# A nanobody against an HPt domain

The target is an HPt (histidine phosphotransfer) domain-containing protein from Flavobacteriia, and the sequence used here may be just one domain of it. The binding site is mostly helical and combines hydrophobic patches with histidines and charged side chains.

Target sequence: MEQPNLSLIKEIAGNDEDFQNSIFSILKKEFPIERDLYMENFGAQDLEKAADDVHKLKHKISLLGLPKGFEIATKYEKELRASNTELHDNFVEILNKIHVYLNN

Starting nanobody (VHH) sequence: QLQLQESGPGLVKPSETLSLTCTVSGGSVSSDDYDWGWIRQPPGKGLEWIGHIDDYGYTTYEPSLENRVTISVDTSKNQFSLKLSSVTAADTAVYYCARIDFFGMRFHRGQGTLVTVSS

Folding the sequences together gives this model.
Amino acid sequence: MEQPNLSLIKEIAGNDEDFQNSIFSILKKEFPIERDLYMENFGAQDLEKAADDVHKLKHKISLLGLPKGFEIATKYEKELRASNTELHDNFVEILNKIHVYLNN
Amino acid sequence: QLQLQESGPGLVKPSETLSLTCTVSGGSVSSDDYDWGWIRQPPGKGLEWIGHIDDYGYTTYEPSLENRVTISVDTSKNQFSLKLSSVTAADTAVYYCARIDFFGMRFHRGQGTLVTVSS
Repeated sequence: MEQPNLSLIKEIAGNDEDFQNSIFSILKKEFPIERDLYMENFGAQDLEKAADDVHKLKHKISLLGLPKGFEIATKYEKELRASNTELHDNFVEILNKIHVYLNN
Repeated sequence: QLQLQESGPGLVKPSETLSLTCTVSGGSVSSDDYDWGWIRQPPGKGLEWIGHIDDYGYTTYEPSLENRVTISVDTSKNQFSLKLSSVTAADTAVYYCARIDFFGMRFHRGQGTLVTVSS
């Protein structure tokens, strides 16, 4: 089972710790906002808006080193636009891993 | 094979807008596997992330620059661009356009272009 990590961030930033920290800081600010918006839109059954939220979140999922999570989110975005919510629990599990990682 | 080519003026006057274009070949700016970004390196300093844009047009900018920066995509030309307004000498840097490959977990950047802010 893959776990959140900094491999892609380090690919982008190399050995520049300030650059790594700036990318990570943006993720820490934006991820909780985007997760909460997803949960709000999904709970309201606004599946088109929920799919837009998944689109933003899937890139953060990949930035945190979760290529399988990116693949699940890509599939889930398409399914949401077709009113299929089967991957919701899987998607939330990925979001929970990231939440734990970003808060220690 | 992916190629990223920066283009634009190498000299910009203070208070004006720095404008650069990245022409993409060997890939599409419309793919949801990628973000398209700009980074810079001021002389004698480290790399500085400016921002990036996804295939829906959503942008994420470095907070210290966000009031002066615009990144946009022209899908018809397979290009994306950077505008940085109200420049000062501190904006002198080598500017690189880049692709973040979320599927392949790779980062690709162009050769870079020097932009000097000077009167």

Residues are numbered sequentially along each chain, not by an antibody scheme. Every structure and every effect on binding described here is computed, not measured in a laboratory.

At the start, the binder's CDR3 loop lays hydrophobic side chains on target Leu8, Ile12, Leu63 and Phe70. CDR1 and CDR2 make largely polar contacts around target His55, Lys58 and His59, while the framework covers target Phe19 and Ile26. Each mutant is made from, and compared with, the working design, meaning the best one so far.

## The CDR3 patch and the polar loops

The F107E mutant, set against the starting design, is predicted to be a far weaker binder. Binder Phe107, in CDR3, rests on target Glu11 and Ile12, and with glutamate there the nanobody cannot be placed reliably. The mutation probably both uncovers the isoleucine and brings two negative charges together. It is discarded.

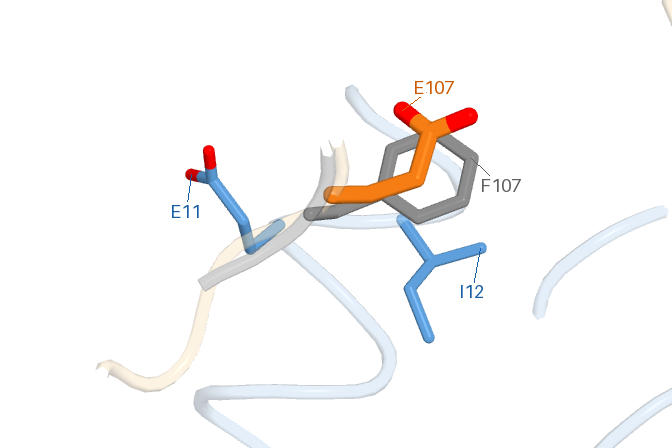
F107E beside target Glu11 and Ile12, with the old side chain in gray, the new one in orange and target residues in blue. The close-ups each come from a single predicted structure, whose polar contacts are dashed; only those that persist from model to model count as bonds in the text.

The modelled grip of D32E+D54T+Y56S+F107W on the target loosens sharply. In CDR1, Glu32 keeps the aspartate's salt bridge to target Lys58 and adds one to Lys78, but loses a backbone hydrogen bond to His59. In CDR2, Thr54 lies against target His59 instead of bonding to His55, and binder Asp55 also loses its bond to His55. Binder Ser56 bonds to that histidine in place of the tyrosine's partners, target Glu77 and Arg81. Binder Trp107 preserves the old packing and bonds to the backbone of target Glu11. New contacts evidently do not guarantee a better interface, and none of these mutations is kept.

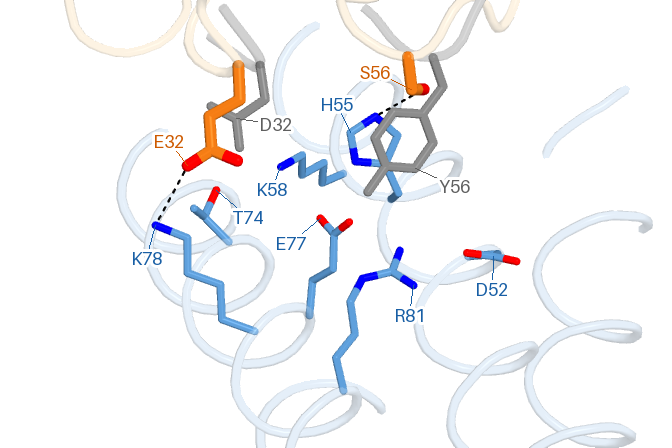
D32E and Y56S near target His55, Lys58, Glu77, Lys78 and Arg81.

Benchmarked against the working design, D32R+D54R+Y56W+Y61H ranks far lower for predicted binding. No dependable complex emerges. Arginine reverses the charge of the binder aspartates facing target Lys58 and His55, which may cause repulsion. Tryptophan adds bulk near target Arg81, whereas binder Tyr61 only brushes target Ile26 to begin with. The effects cannot be separated, and the set is dropped.

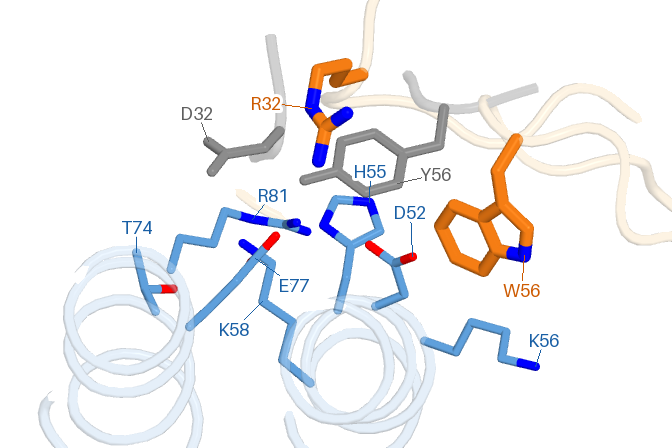
Y56W and D32R near target His55, Lys58, Glu77 and Arg81.

Adding D32A+I100V+F102W+R106F is expected to make binding much weaker. Alanine cannot form the salt bridge to target Lys58, and valine shortens the CDR3 side chain on target Ile12. Tryptophan enlarges binder Phe102, which already sits among target His59, Ser62, Leu63 and Phe70, while binder Arg106 is peripheral. Crowding and lost contacts are plausible causes, but the mutant's placement is too uncertain to tell. The working design stands.

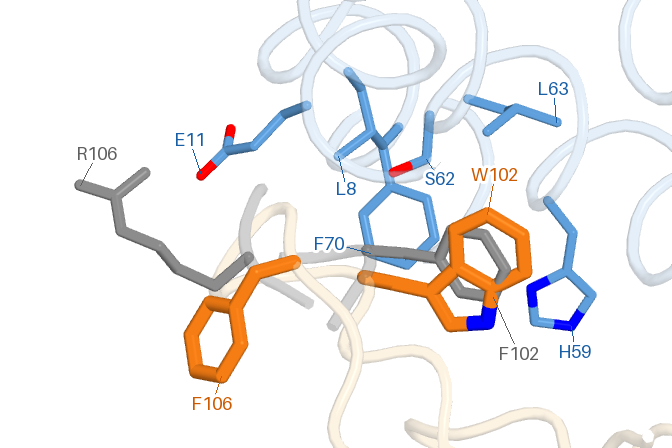
F102W and R106F with target Leu8, Glu11, His59, Ser62, Leu63 and Phe70.

Once M105D is introduced, the predicted interaction weakens greatly. Binder Met105, in CDR3, lies against target Leu8 and Gly65, and the aspartate mutant finds no convincing binding position. A short acidic side chain probably holds its charge too near this surface, where it would shed water without gaining a charged partner. The mutation is rejected.

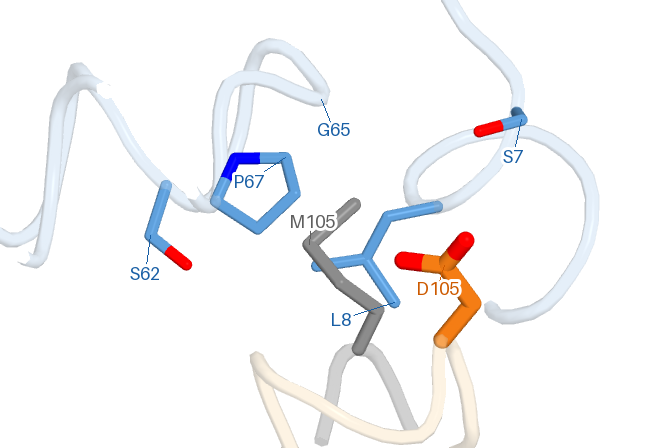
M105D with target Ser7, Leu8, Ser62, Gly65 and Pro67.

The computed outcome of D32G+D54T+I100V+R106Y is a large loss in engagement of the target. The mutant gives up the aspartates that bond to target Lys58 and His55, trims the side chain on Ile12, and replaces an arginine at the fringe of target Leu8 and Glu11. Several small losses may add up, though there is no trustworthy complex to confirm this. Nothing is carried forward.

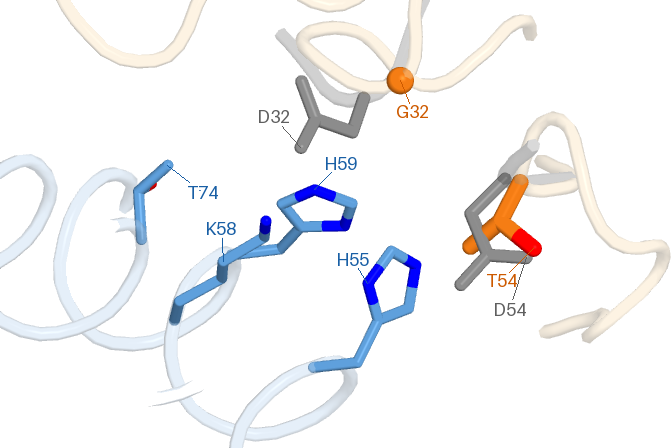
D32G and D54T, laid onto the earlier design's pose, with target His55, Lys58, His59 and Thr74.

The T60R+I100A+F102Q+F107E mutant is predicted to be a much weaker binder than the working design. It strips hydrophobic bulk from three CDR3 positions covering target Ile12, Leu63 and Phe70, and lengthens a CDR2 side chain near target Glu30. Its binding position is unresolved. Because F107E is very damaging alone, this discarded mutant says little about the other three mutations.

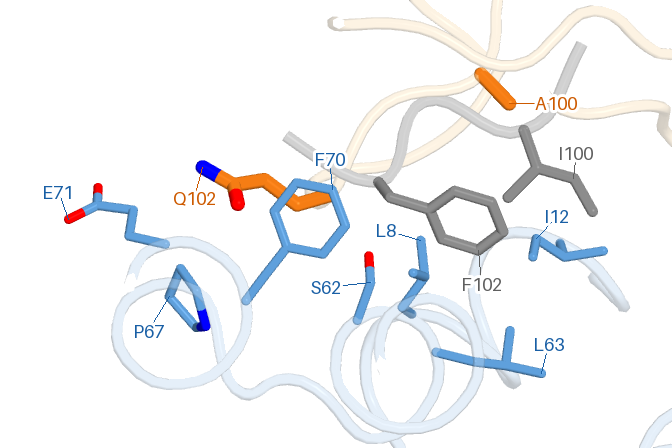
F102Q and I100A with target Leu8, Ile12, Ser62, Leu63 and Phe70.

The predicted grip of Y56K+F102V loosens. Binder Lys56 still leans on target His55 but lacks the tyrosine's bonds to Glu77 and Arg81. Binder Val102 keeps the backbone hydrogen bond to target Ser62 and contact with Phe70, yet no longer reaches His59 or Leu63. Binder Asp32 also lets go of target Lys58 and His59. Valine may be too small for this spot, although the pair does not isolate its effect. Neither mutation is kept.

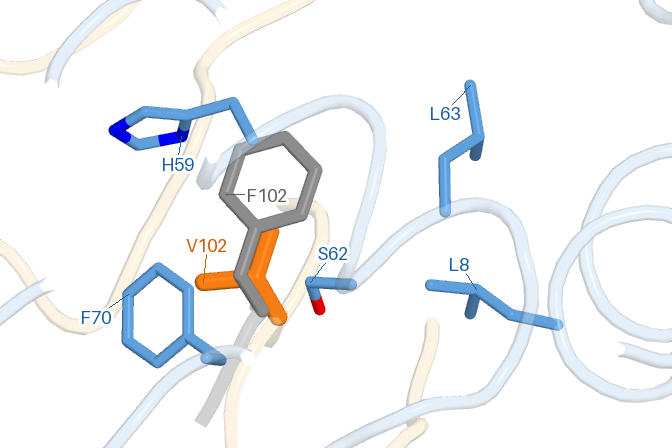
F102V among target Leu8, His59, Ser62, Leu63 and Phe70.

## CDR1 and CDR3 around target His59 and Ser62

Compared with the working design, R106K ranks higher for predicted binding. Arginine and lysine both merely graze target Leu8 and Glu11, so local contacts do not explain the gain. The visible change is in CDR1, where binder Asp33 takes over the salt bridge to target Lys58, bonds to His59 and touches Phe70. Binder Asp32 and Asp35 release their own bonds, so the benefit may be indirect. R106K joins the working design.

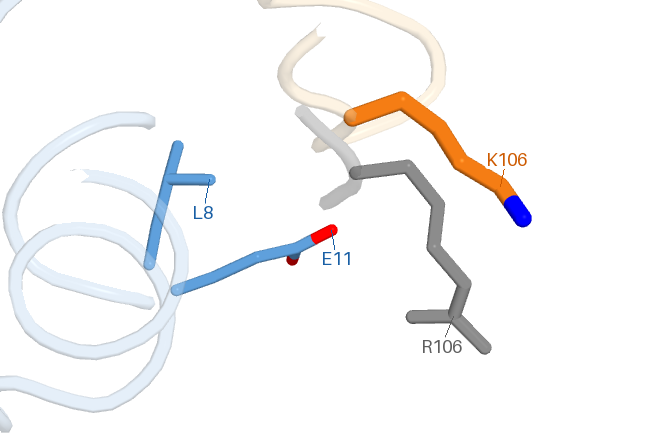
R106K beside target Leu8 and Glu11.

Adding D35W+M105R is predicted to make binding tighter. Binder Asp35 now hardly reaches target His59, whereas tryptophan hydrogen-bonds to it and presses against both His59 and Leu63. Binder Met105, now lying on target Ser62, Gly65 and Pro67, gives way to an arginine that runs along Leu8 and bonds to Ser7 and the Ser62 backbone. Elsewhere, binder Glu66 gains a salt bridge to target Lys29. Both new side chains combine a packing surface with hydrogen-bond donors, which may suit this mixed site. Neither can be credited alone, and both are kept.

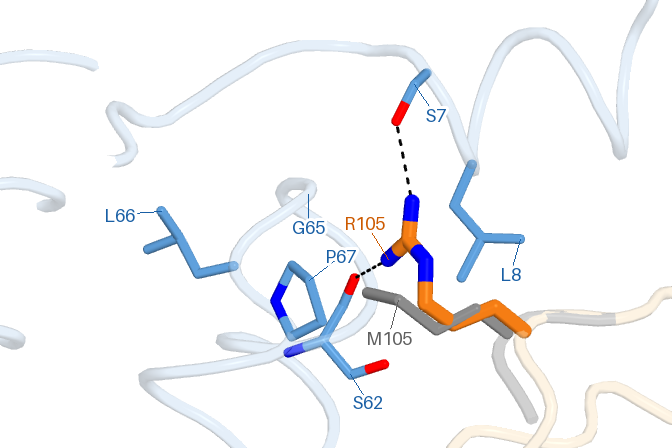
M105R with target Ser7, Leu8, Ser62, Gly65 and Pro67.

Once F102L is introduced, the modelled interaction persists essentially unaltered. Binder Leu102 loses the ring's contact with target Phe70 but still meets His59, Ser62 and Leu63, and the backbone hydrogen bond survives. This suggests that hydrophobic fit matters more here than aromaticity. With no clear gain, the working design retains phenylalanine.

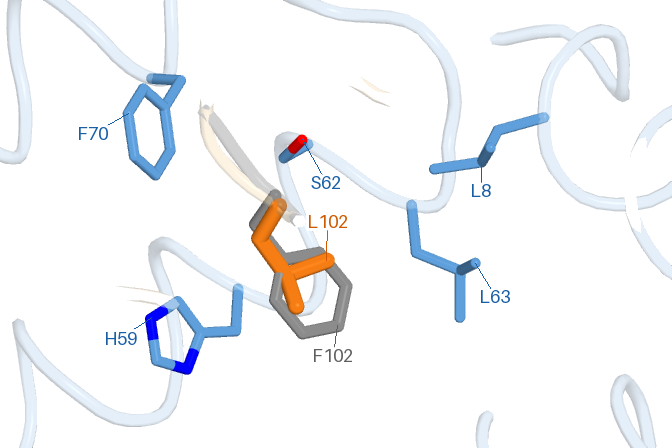
F102L among target Leu8, His59, Ser62, Leu63 and Phe70.

The predicted outcome of D55T+Y56K+F102Y+F107L is a severe loss of binding. In CDR2, it replaces the side chains that hydrogen-bond to target His55, Glu77 and Arg81. In CDR3, it adds a hydroxyl to the ring beside target Leu63 and shrinks the side chain on Ile12. The complex is too uncertain to reveal which change matters, and all four are dropped.

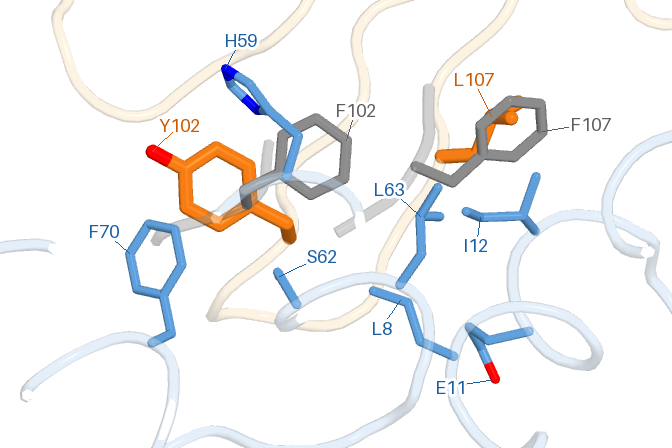
F102Y and F107L with target Glu11, Ile12, His59, Ser62, Leu63 and Phe70.

Set against the working design, D33L+W35S+R105Q+F107M is a far weaker binder in the prediction. Binder Leu33 loses the salt bridge to target Lys58 and the bond to His59, while binder Ser35 keeps none of the tryptophan's contacts. CDR3 stays engaged: Gln105 still touches target Leu8 and bonds to Ser62, though not to Ser7, and Met107 still covers target Ile12. The CDR1 losses therefore look the likelier cause, without being isolated. The mutant is set aside.

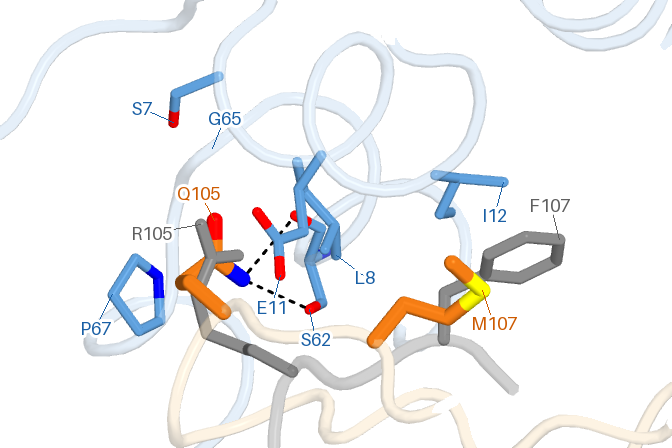
R105Q and F107M with target Ser7, Leu8, Glu11, Ile12 and Ser62.

## CDR2 near target His55 and Glu30

The computed grip of Y34V+Y56H+Y58S+T60S tightens. Binder Ser60 forms a hydrogen bond with target Glu30, which the threonine only rests against. Binder His56 stays on target His55 without the tyrosine's bonds to Glu77 and Arg81, so those bonds appear dispensable here. Binder Ser58 largely withdraws from target Lys56, and Val34 in CDR1 just grazes target His59, where the tyrosine has no lasting contact. The new bond or reduced bulk might help, but the contacts do not settle it. All four mutations enter the working design.

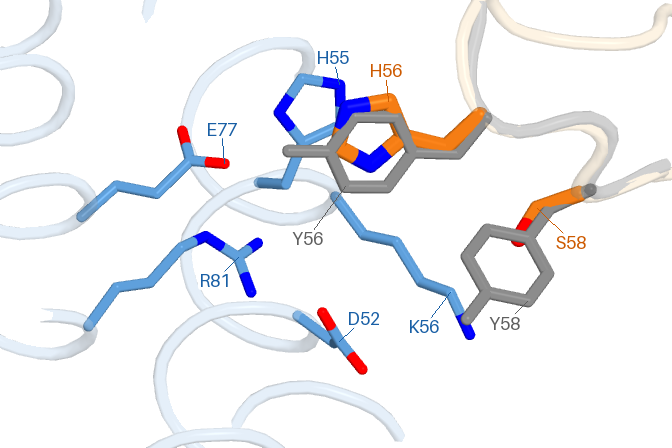
Y56H and Y58S with target Asp52, His55, Lys56, Glu77 and Arg81.

Benchmarked against this working design, Y61R ranks about equally for predicted binding. Binder Tyr61 only skims target Lys29, and arginine finds no consistent partner. A position so little involved probably tolerates quite different side chains. The tyrosine stays.

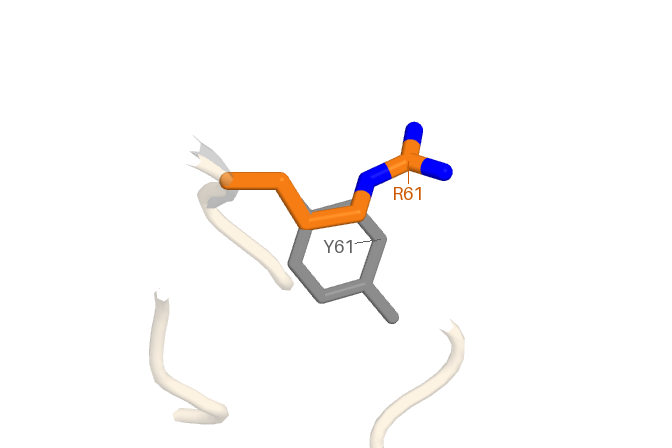
Y61R, with no target residue close enough to be drawn.

Adding D55L is expected to make binding weaker. Binder Asp55 hydrogen-bonds to target His55, while leucine makes no lasting contact, and binder Trp35 also loses its bond to target His59. A carboxylate can accept a hydrogen bond from histidine and a hydrocarbon side chain cannot, so the aspartate plausibly helps seat the binder on this helix. It is retained.

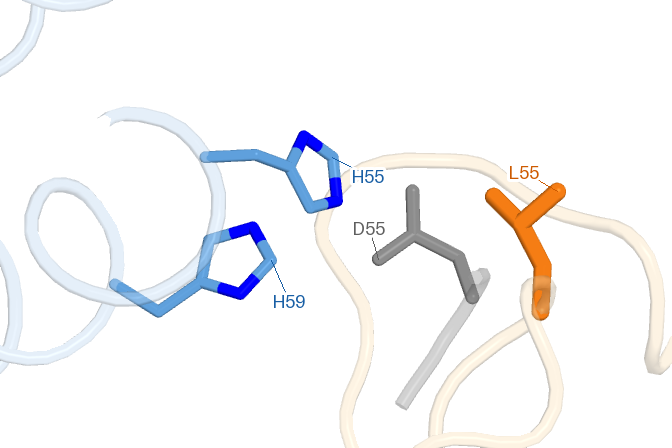
D55L beside target His55 and His59.

## CDR3 beside target Ser7 and Leu8

Once R105L is introduced, the predicted interaction stays about the same. Binder Arg105 bonds to target Ser7 and lies along Leu8, whereas leucine has only glancing contact with Leu8, Glu11 and Ser62. The arginine's contacts thus seem to contribute little overall, hinting that Trp35 matters more in the D35W+M105R pair. The working design keeps arginine.

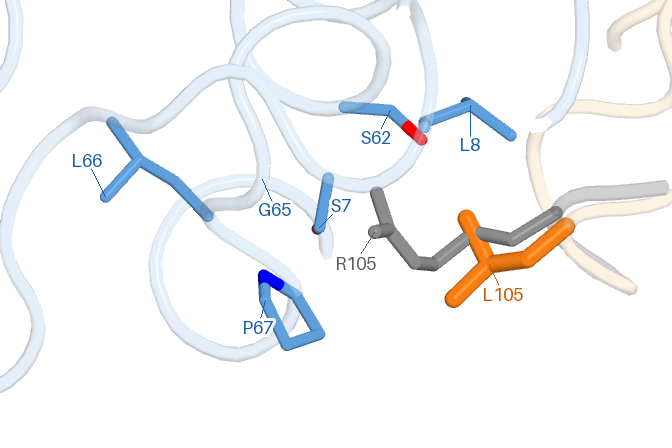
R105L with target Ser7, Leu8, Ser62, Gly65 and Pro67.

## The whole interface

The best design carries Y34V+D35W+Y56H+Y58S+T60S+M105R+R106K. It is predicted to bind far better than the starting nanobody, and its interface is modelled with confidence.

Final sequence: QLQLQESGPGLVKPSETLSLTCTVSGGSVSSDDVWWGWIRQPPGKGLEWIGHIDDHGSTSYEPSLENRVTISVDTSKNQFSLKLSSVTAADTAVYYCARIDFFGRKFHRGQGTLVTVSS

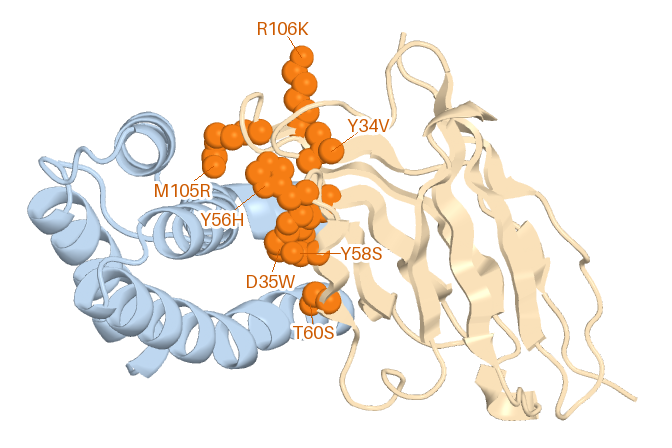
The final complex, with the target in pale blue, the binder in pale orange and side chains that differ from the start as orange spheres.

The predictions favor a hydrophobic CDR3, with binder Ile100 and Phe107 on target Ile12, binder Phe103 on target Phe70, and phenylalanine or leucine at binder position 102 against target His59, Ser62 and Leu63. Framework Ile39, Leu47 and Trp49 cover target Phe19, though no mutant tests them.

Along the target's histidine-bearing helix, the favored design pairs binder Asp33 with target Lys58, binder Trp35 with target His59 and Leu63, and binder Asp55 with target His55. Of these, only the hydrogen-bond acceptor at position 55 is supported by a single mutation. Smaller side chains at binder positions 34, 56, 58 and 60 are favored as a group, and lysine is preferred to arginine at 106. Binder position 61 accepts tyrosine or arginine, and 105 accepts arginine or leucine.

The predictions argue against acidic residues at binder positions 105 and 107, and against leucine at 55. With less certainty, because the evidence comes from combined mutations, they also discourage small or polar replacements at 102 and stripping CDR1 of its contacts with target Lys58 and His59.